Improving a nanobody against a gammaproteobacterial transcriptional regulator

The starting design is a nanobody that sets all three CDR loops against its target, a transcriptional regulator protein from Gammaproteobacteria. Structures and outcomes alike are computed, and none has been tested experimentally.

Target: MIDSGHVQADAALARRLELPEGAEVYRIRRLRFIDGRAVLYCEHYLNPAYFAGILDADLTQSLTALYAERYGIRYGRVRFDMLPTLLPQEAATMLKVTYGSPSLFITRVNRDQHDRVIDCDLEYWRYDALHIDVEAVANDEG

Starting nanobody: QVQLQESGGGLVQPGGSLRLSCAASGTFDFGILMGWYRQAPGKERELVASILIGFITHYAESVEGRFTISRDNVKNTLYLQMNSLKPEDTAMYYCRDLLNNSWGQGTQVTVSS

The predicted pose of the binder on its target:
């Protein structure tokens, strides 16, 4: 859990959320770990119309469980867009890799059970997050 | 409250097949990175297979070509198809939501003649 608060949606985010540009939305930023290693930097953008009061909740838990239990919201249709990219500076800092390191960038636009767009997630995956047993460049020049 | 529940284990002869299922309650962060782990008696728990989204997969070398991980997004269910089973595959098999670090209780797979 990094932070949470209110932000104004730029044009791209507003389009993804089907809101007017400049609309106030919730942002939740989290750093995700597998076995103690940071692998994913997330920005969750929530439409406040569906999530009133969520910023006062425990945001270290599963967000989808929180959505279901407190708001009765279940994901329906989900759209994924995936793009190889270079990590922006803030994401690289959070993931403890060099600025501009390779990343898998995933944008998720989530609709609920009533087919309403409820949130958009921006995910920066460390390029080696899915498999770590990378090559041993056998280096004997000790 | 159980978030992940495995099923489909059992006793099978070498060369046989089993399909494991893992059902999740709700759609929290589940579904983007899920995995199957196994633990044989006296050994450490090890990753068997993982799947990102629904198509980016990784397999342990010992099971590659024999096991297939998949996900049904409509049913919110994770599967592990295990073919050509060997006695070495005998273990307790666990479903894991890797980002939430949530584990199921496990289902036993026993491969013996």
């Amino acid at each position: 859990m990094i932070d949470s608060g209110h932000v104004q949606a730029d044009a791209a985010l507003a389009r993804r959320l089907e809101l007017p540009e400049g609309a106030e939305v919730y942002r939740i930023r989290r750093l995700r770990f597998i076995d103690g290693r940071a692998v994913l930097y997330c920005e969750h953008y929530l439409n406040p119309a569906y999530f009133a009061g969520i910023l006062d909740a425990d945001l270290t838990q599963s967000l989808t469980a929180l959505y279901a239990e407190r708001y009765g919201i279940r994901y329906g249709r989900v759209r994924f867009d995936m793009l190889p990219t270079l990590l922006p500076q803030e994401a690289a800092t959070m993931l403890k890799v060099t600025y501009g390191s390779p990343s898998l960038f995933i944008t998720r636009v989530n609709r609920d059970q009533h087919d309403r767009v409820i949130d958009c997630d921006l995910e920066y995956w460390r390029y080696d997050a899915l498999h770590i047993d990378v090559e041993a460049v056998a280096n004997d020049e000790g | 409250q159980v978030q992940l529940q495995e099923s489909g284990g059992g006793l099978v002869q070498p060369g046989g097949s089993l399909r494991l299922s893992c059902a999740a309650s709700g759609t929290f962060d589940f579904g983007i990175l899920m995995g199957w782990y196994r633990q044989a008696p006296g050994k450490e728990r090890e990753l068997v297979a993982s799947i990102l989204i629904g198509f980016i997969t990784h397999y342990a070398e010992s099971v590659e070509g024999r096991f297939t991980i998949s996900r049904d997004n409509v049913k919110n269910t994770l599967y592990l198809q295990m073919n050509s089973l060997k006695p070495e595959d005998t273990a307790m098999y666990y479903c894991r939501d890797l980002l939430n670090n949530s584990w199921g209780q496990g289902t036993q797979v026993t491969v013996s003649s």

Numbering is sequential along each chain, not by an antibody scheme. CDR1 and CDR2 cover the target's hydrophobic W125, L130, F80, M82 and I106, with CDR1 also reaching its helical T64 and A65. CDR3 meets the target's R32, I34 and D35. Substitutions are always in the nanobody, and each round modifies the baseline, the best design so far.

1. Nanobody L33 and L52 rest against target W125, while L33 and, faintly, S50 reach target L130. What does L33→Q + S50→T + L52→W do?

Prediction: The variant is expected to bind far worse, and it cannot be placed reliably on the target. A polar glutamine or bulky tryptophan may disrupt this hydrophobic patch, but their effects cannot be separated.

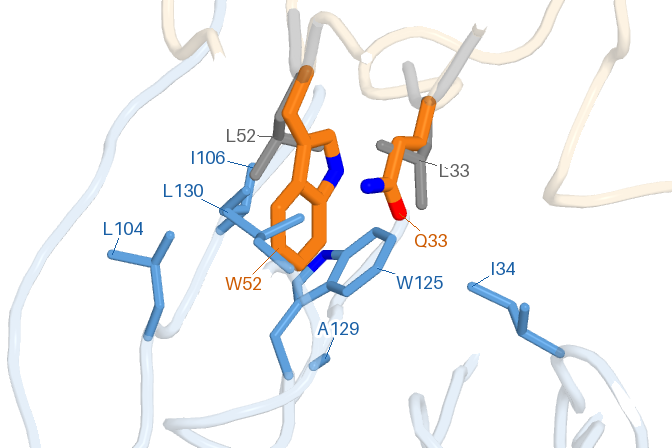
L52→W and L33→Q on the earlier pose near target W125 and L130, with old side chains gray, new ones orange and target residues blue. In every panel, a dashed line is a polar contact in that particular model; the text follows the consensus of the predictions, so the two can differ.

2. Nanobody F30 has no consistent partner, whereas L99 lies against target R32, I34 and W125 and hydrogen-bonds to R32 through its backbone. How does F30→Q + L99→F fare?

Prediction: Modelled binding is much worse. With no dependable arrangement of the complex, there are no contacts to explain why.

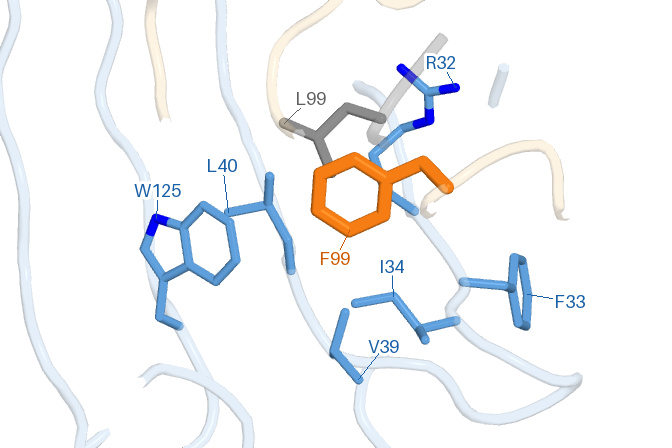
L99→F beside target R32, I34 and W125.

3. Nanobody F28 leans on target T64 and A65, and G31 makes no regular contact. What follows from F28→L + G31→P?

Prediction: This design is predicted to bind better and becomes the baseline. L28 only grazes target T64, but P31 nestles against target L40, E123 and W125. Nanobody T27 now meets target T64 and D29 hydrogen-bonds to target S62, although I32 leaves target W125. Proline plausibly adds nonpolar surface while stiffening the loop, though either substitution could contribute.

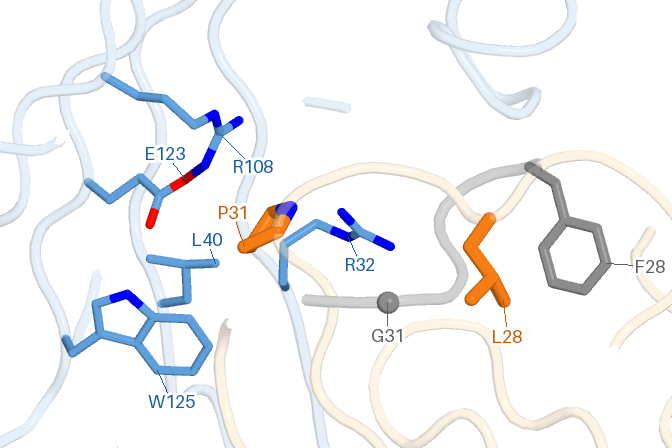
G31→P and F28→L, with the old binder laid onto the new pose, near target L40, E123 and W125.

4. In CDR2, L52 touches target W125, I53 target F80 and M82, and F55 target M82. What is the effect of L52→F + I53→L + F55→M?

Prediction: The variant should bind worse, according to the model. F52 spreads across target L104, I106, W125 and L130, L53 keeps the same partners, and M55 loses contact. The nanobody repositions, breaking D29's hydrogen bond to target S62. Extra bulk in CDR2 may come at the expense of CDR1's fit.

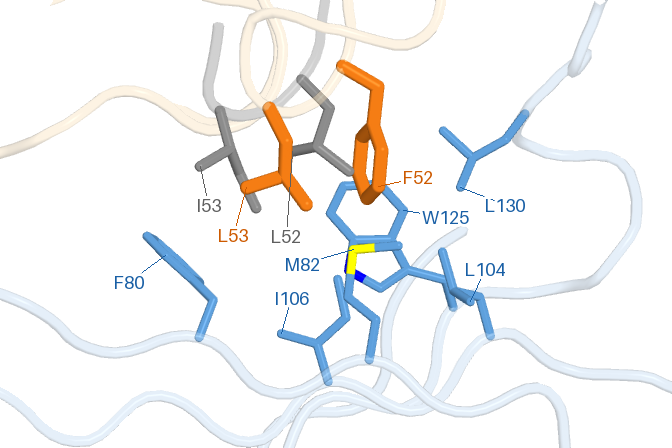
L52→F and I53→L among target F80, M82, I106 and W125.

5. Nanobody L28 brushes target T64, while D29 hydrogen-bonds to target S62 and T64. How does L28→V + D29→N compare?

Prediction: Computed binding is worse. The nanobody settles differently, with V28 out of contact and N29 against target Y75, its hydrogen bonds gone. Despite its similar shape, asparagine lacks aspartate's charge, which may be what holds this loop at the start of the target helix.

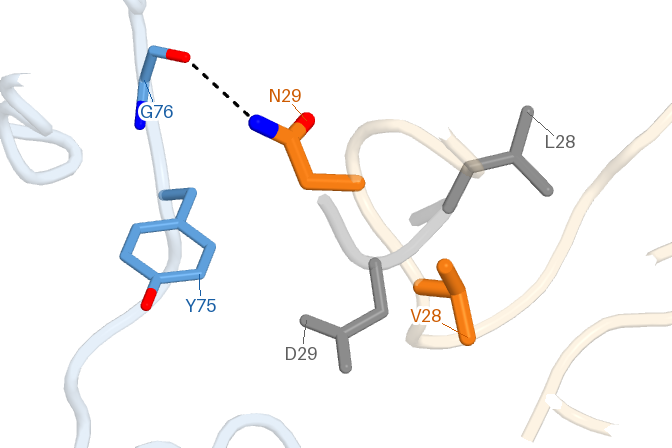
D29→N and L28→V, with the old binder laid onto the new pose, near target Y75 and G76.

6. Nanobody L28 has only its light touch on target T64, and N100 hydrogen-bonds to target R32. What happens with L28→Y + N100→W?

Prediction: The pair is predicted to make binding far worse. Y28 rests on target T64 and W100 on target R32, Q61 and S62, but the hydrogen bond disappears. The nanobody moves, and P31 loses target L40. The larger rings may be forcing a poorer overall fit.

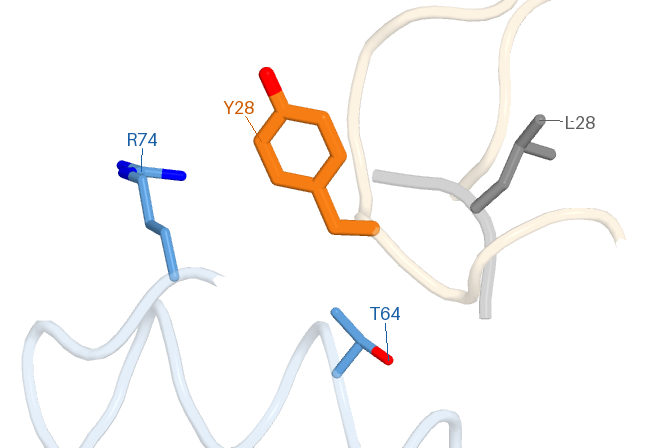
L28→Y near target T64 and R74.

7. Nanobody F30 now lies against target Y75 and R108. What does F30→Q do alone?

Prediction: The design is expected to bind better, and it is the new baseline. Q30 keeps both neighbors, hydrogen-bonds to target R108 and makes a backbone hydrogen bond to target T64. Framework L47 also reaches target L130. An amide probably suits these partly polar surroundings better than a phenyl ring. This casts suspicion on L99→F in round 2, although that baseline was different.

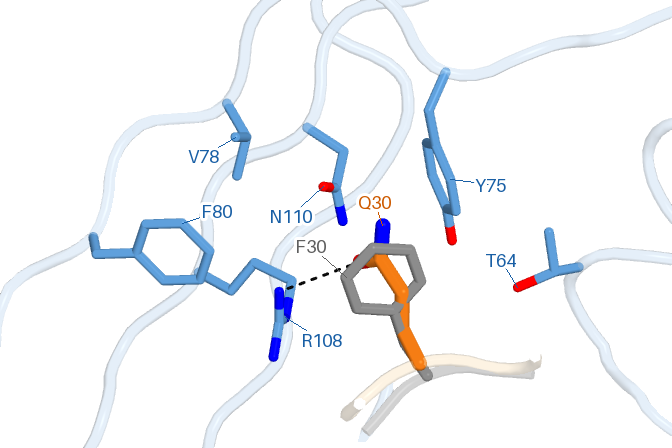
F30→Q among target T64, Y75 and R108.

8. Nanobody T27 touches target T64, I53 target F80 and I106, and H58 target L130. What comes of T27→I + I53→D + H58→I?

Prediction: Modelled binding is better, so all three are carried forward. I27 covers target T64 and A65, and I58 stays on target L130. D53 remains beside target F80 and forms a salt bridge with target R108. Nanobody Q30 gives up that arginine and gains a backbone hydrogen bond to target R30. Charge pairing and added hydrophobic contact could both help, but neither is isolated.

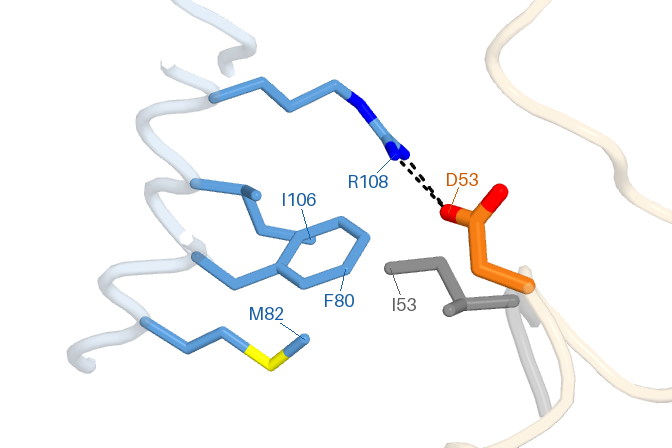
I53→D near target F80, I106 and R108.

9. Nanobody D29 now forms salt bridges with target R30 and R32 and hydrogen bonds with target L63 and T64. Nanobody L33 sits on target W125 and L130. How does D29→S + L33→R perform?

Prediction: It is predicted to bind much worse. S29 retains just a hydrogen bond to target S62. R33 touches target I34 and W125 and hydrogen-bonds to the target's A129 backbone, but leaves L130. Losing the salt bridges and putting a charge on a hydrophobic patch are both likely costs.

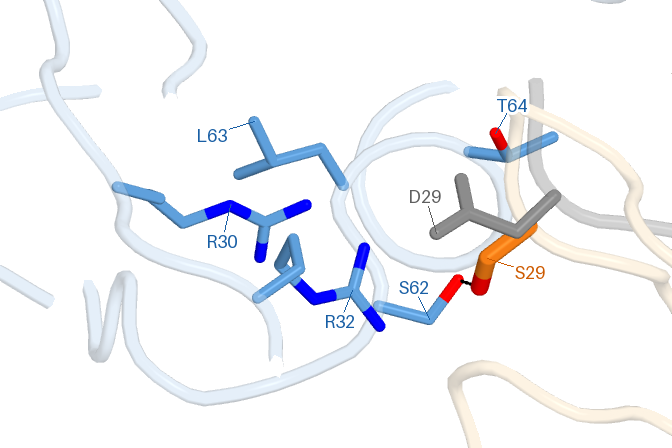
D29→S near target R30, R32, S62 and T64.

10. Nanobody L52 contacts target W125, and L99 contacts target R32 and I34. What results from L52→F + L99→G?

Prediction: Expected binding becomes far worse. F52 adds target I34 and L130, but G99 scarcely reaches target R32, and both its backbone hydrogen bond and that of the neighboring residue N100 to this arginine are lost. Nanobody D53 also comes close to the like-charged target E123. Glycine probably leaves CDR3 too loose and poorly packed.

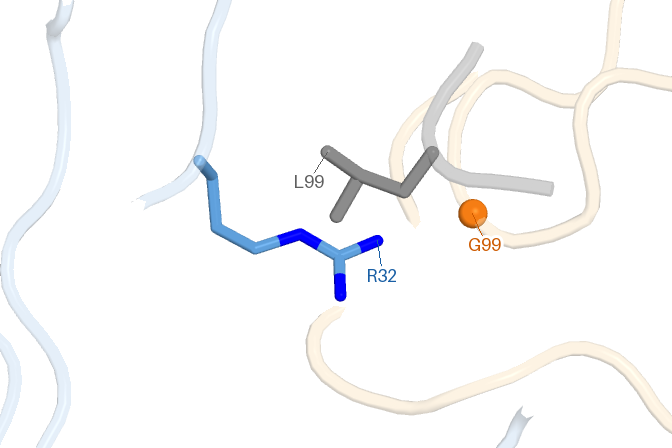
L99→G, with the old binder laid onto the new pose, beside target R32.

11. Nanobody R96 forms a salt bridge with target D35, L98 lies on target I34, and L99 holds target R32 and I34. What about R96→K + L98→V + L99→I?

Prediction: Although each substitution is conservative, the variant is computed to bind far worse. K96 hardly meets target D35, while V98 keeps target I34. I99 touches target R32 and W125 but loses I34 and the backbone hydrogen bond. Precise reach and branching seem to matter here, beyond charge or hydrophobicity.

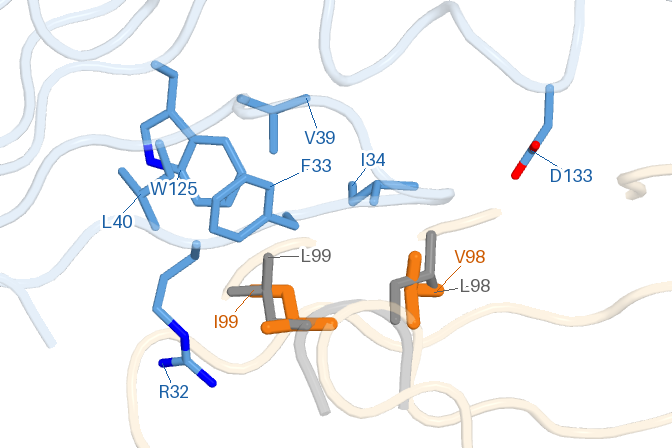
L99→I and L98→V near target R32, I34 and W125.

12. Nanobody G54 has no lasting contact with the target. Does G54→V change anything?

Prediction: Modelled binding is essentially unchanged, and the baseline stays. V54 finds no partner either, which presumably explains the tolerance.

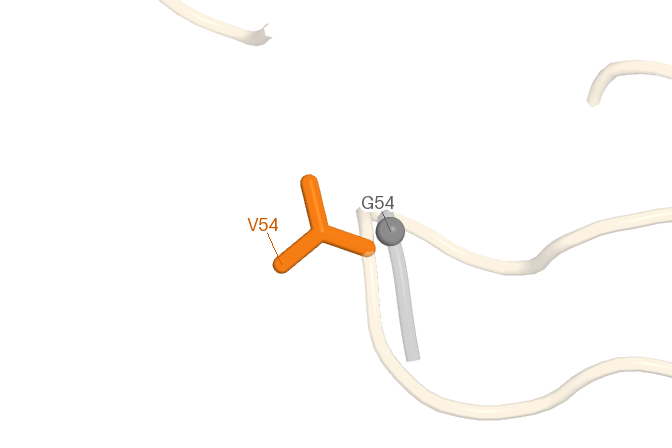
G54→V, with no target residue close enough to be drawn.

13. Nanobody I32 and G54 have no regular partners, while L99 meets target R32 and I34. How does I32→D + G54→V + L99→F fare?

Prediction: This combination is predicted to bind worse. D32 and V54 make no consistent contact. F99 extends to target V39, L40 and W125, yet the hydrogen bonds from positions 99 and 100 to target R32 vanish. Since G54→V alone was neutral, the cost probably lies in those bonds or in D32's effect on its own loop.

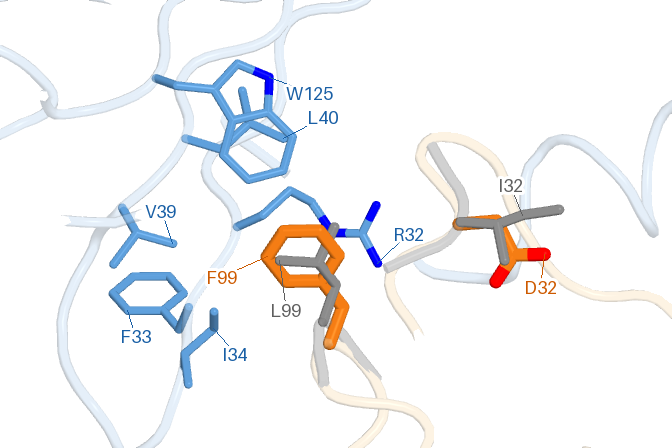
L99→F and I32→D near target R32, I34, L40 and W125.

14. Nanobody I27 covers target T64 and A65, D29 pairs with target R30 and R32, and I58 touches target L130. What does I27→K + D29→K + I58→Y bring?

Prediction: Binding is expected to be much worse. K27 loses contact, K29 lies by target S62 and T64 without polar bonds, and Y58 meets target L130 and H131. The nanobody is displaced, and Q30's backbone hydrogen bonds break. Repulsion between the new lysines and the target's arginines is a plausible cause.

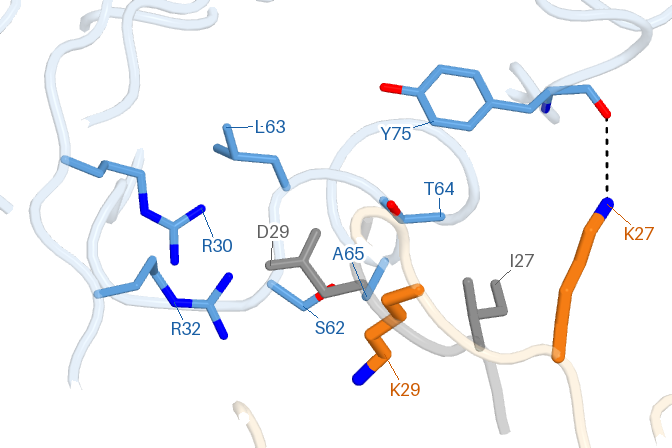
D29→K and I27→K near target R30, R32, T64 and A65.

15. Nanobody R96 pairs with target D35, and L99 sits against target R32 and I34. What is the outcome of R96→I + L99→I?

Prediction: The model has this variant binding far worse. I96 cannot form the salt bridge and loses contact, while I99 touches only target W125. As in round 11, CDR3 appears to lose its hold when these positions change together.

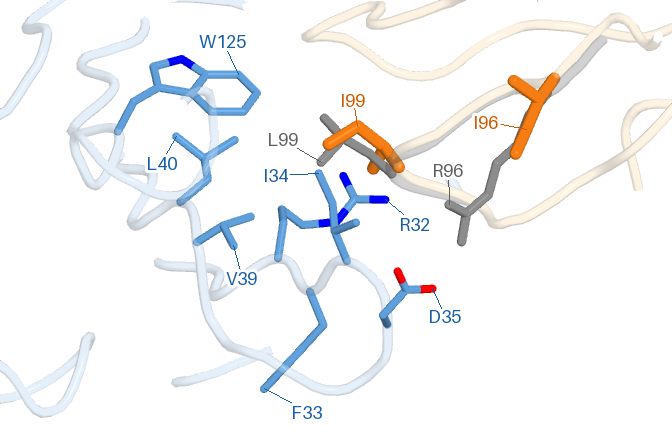
L99→I and R96→I near target R32, I34, D35 and W125.

The best design is the one from round 8, carrying T27→I + F28→L + F30→Q + G31→P + I53→D + H58→I. It is predicted to bind far better than the start, with a confidently modelled interface.

Final nanobody: QVQLQESGGGLVQPGGSLRLSCAASGILDQPILMGWYRQAPGKERELVASILDGFITIYAESVEGRFTISRDNVKNTLYLQMNSLKPEDTAMYYCRDLLNNSWGQGTQVTVSS

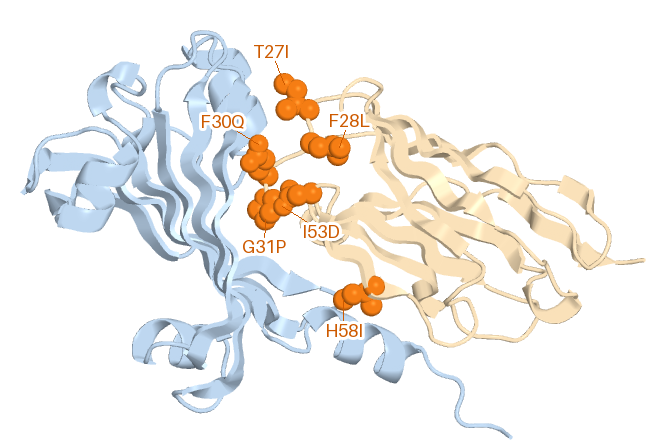
The final complex, with the target pale blue, the nanobody pale orange and side chains that differ from the start as orange spheres.

For this target, the predictions favor charged anchors around a hydrophobic center. Nanobody D29 pairs with target R30 and R32, D53 with target R108, and R96 with target D35. Nanobody P31, L33, L52 and I58 supply moderately sized nonpolar side chains for the target's W125 and L130 patch, while F55 and I56 cover its F80 and M82. CDR1 is favored with isoleucine at 27 and glutamine at 30, the clearest single gain. In CDR3, L98, L99 and N100 hold target I34 and R32.

The predictions argue against removing the charge at nanobody position 29, replacing R96 or L99, putting polar residues at 33, or placing large rings at 52 or 100, though all of these were tried only in combinations. Added contact repeatedly fails to make up for lost hydrogen bonds and salt bridges.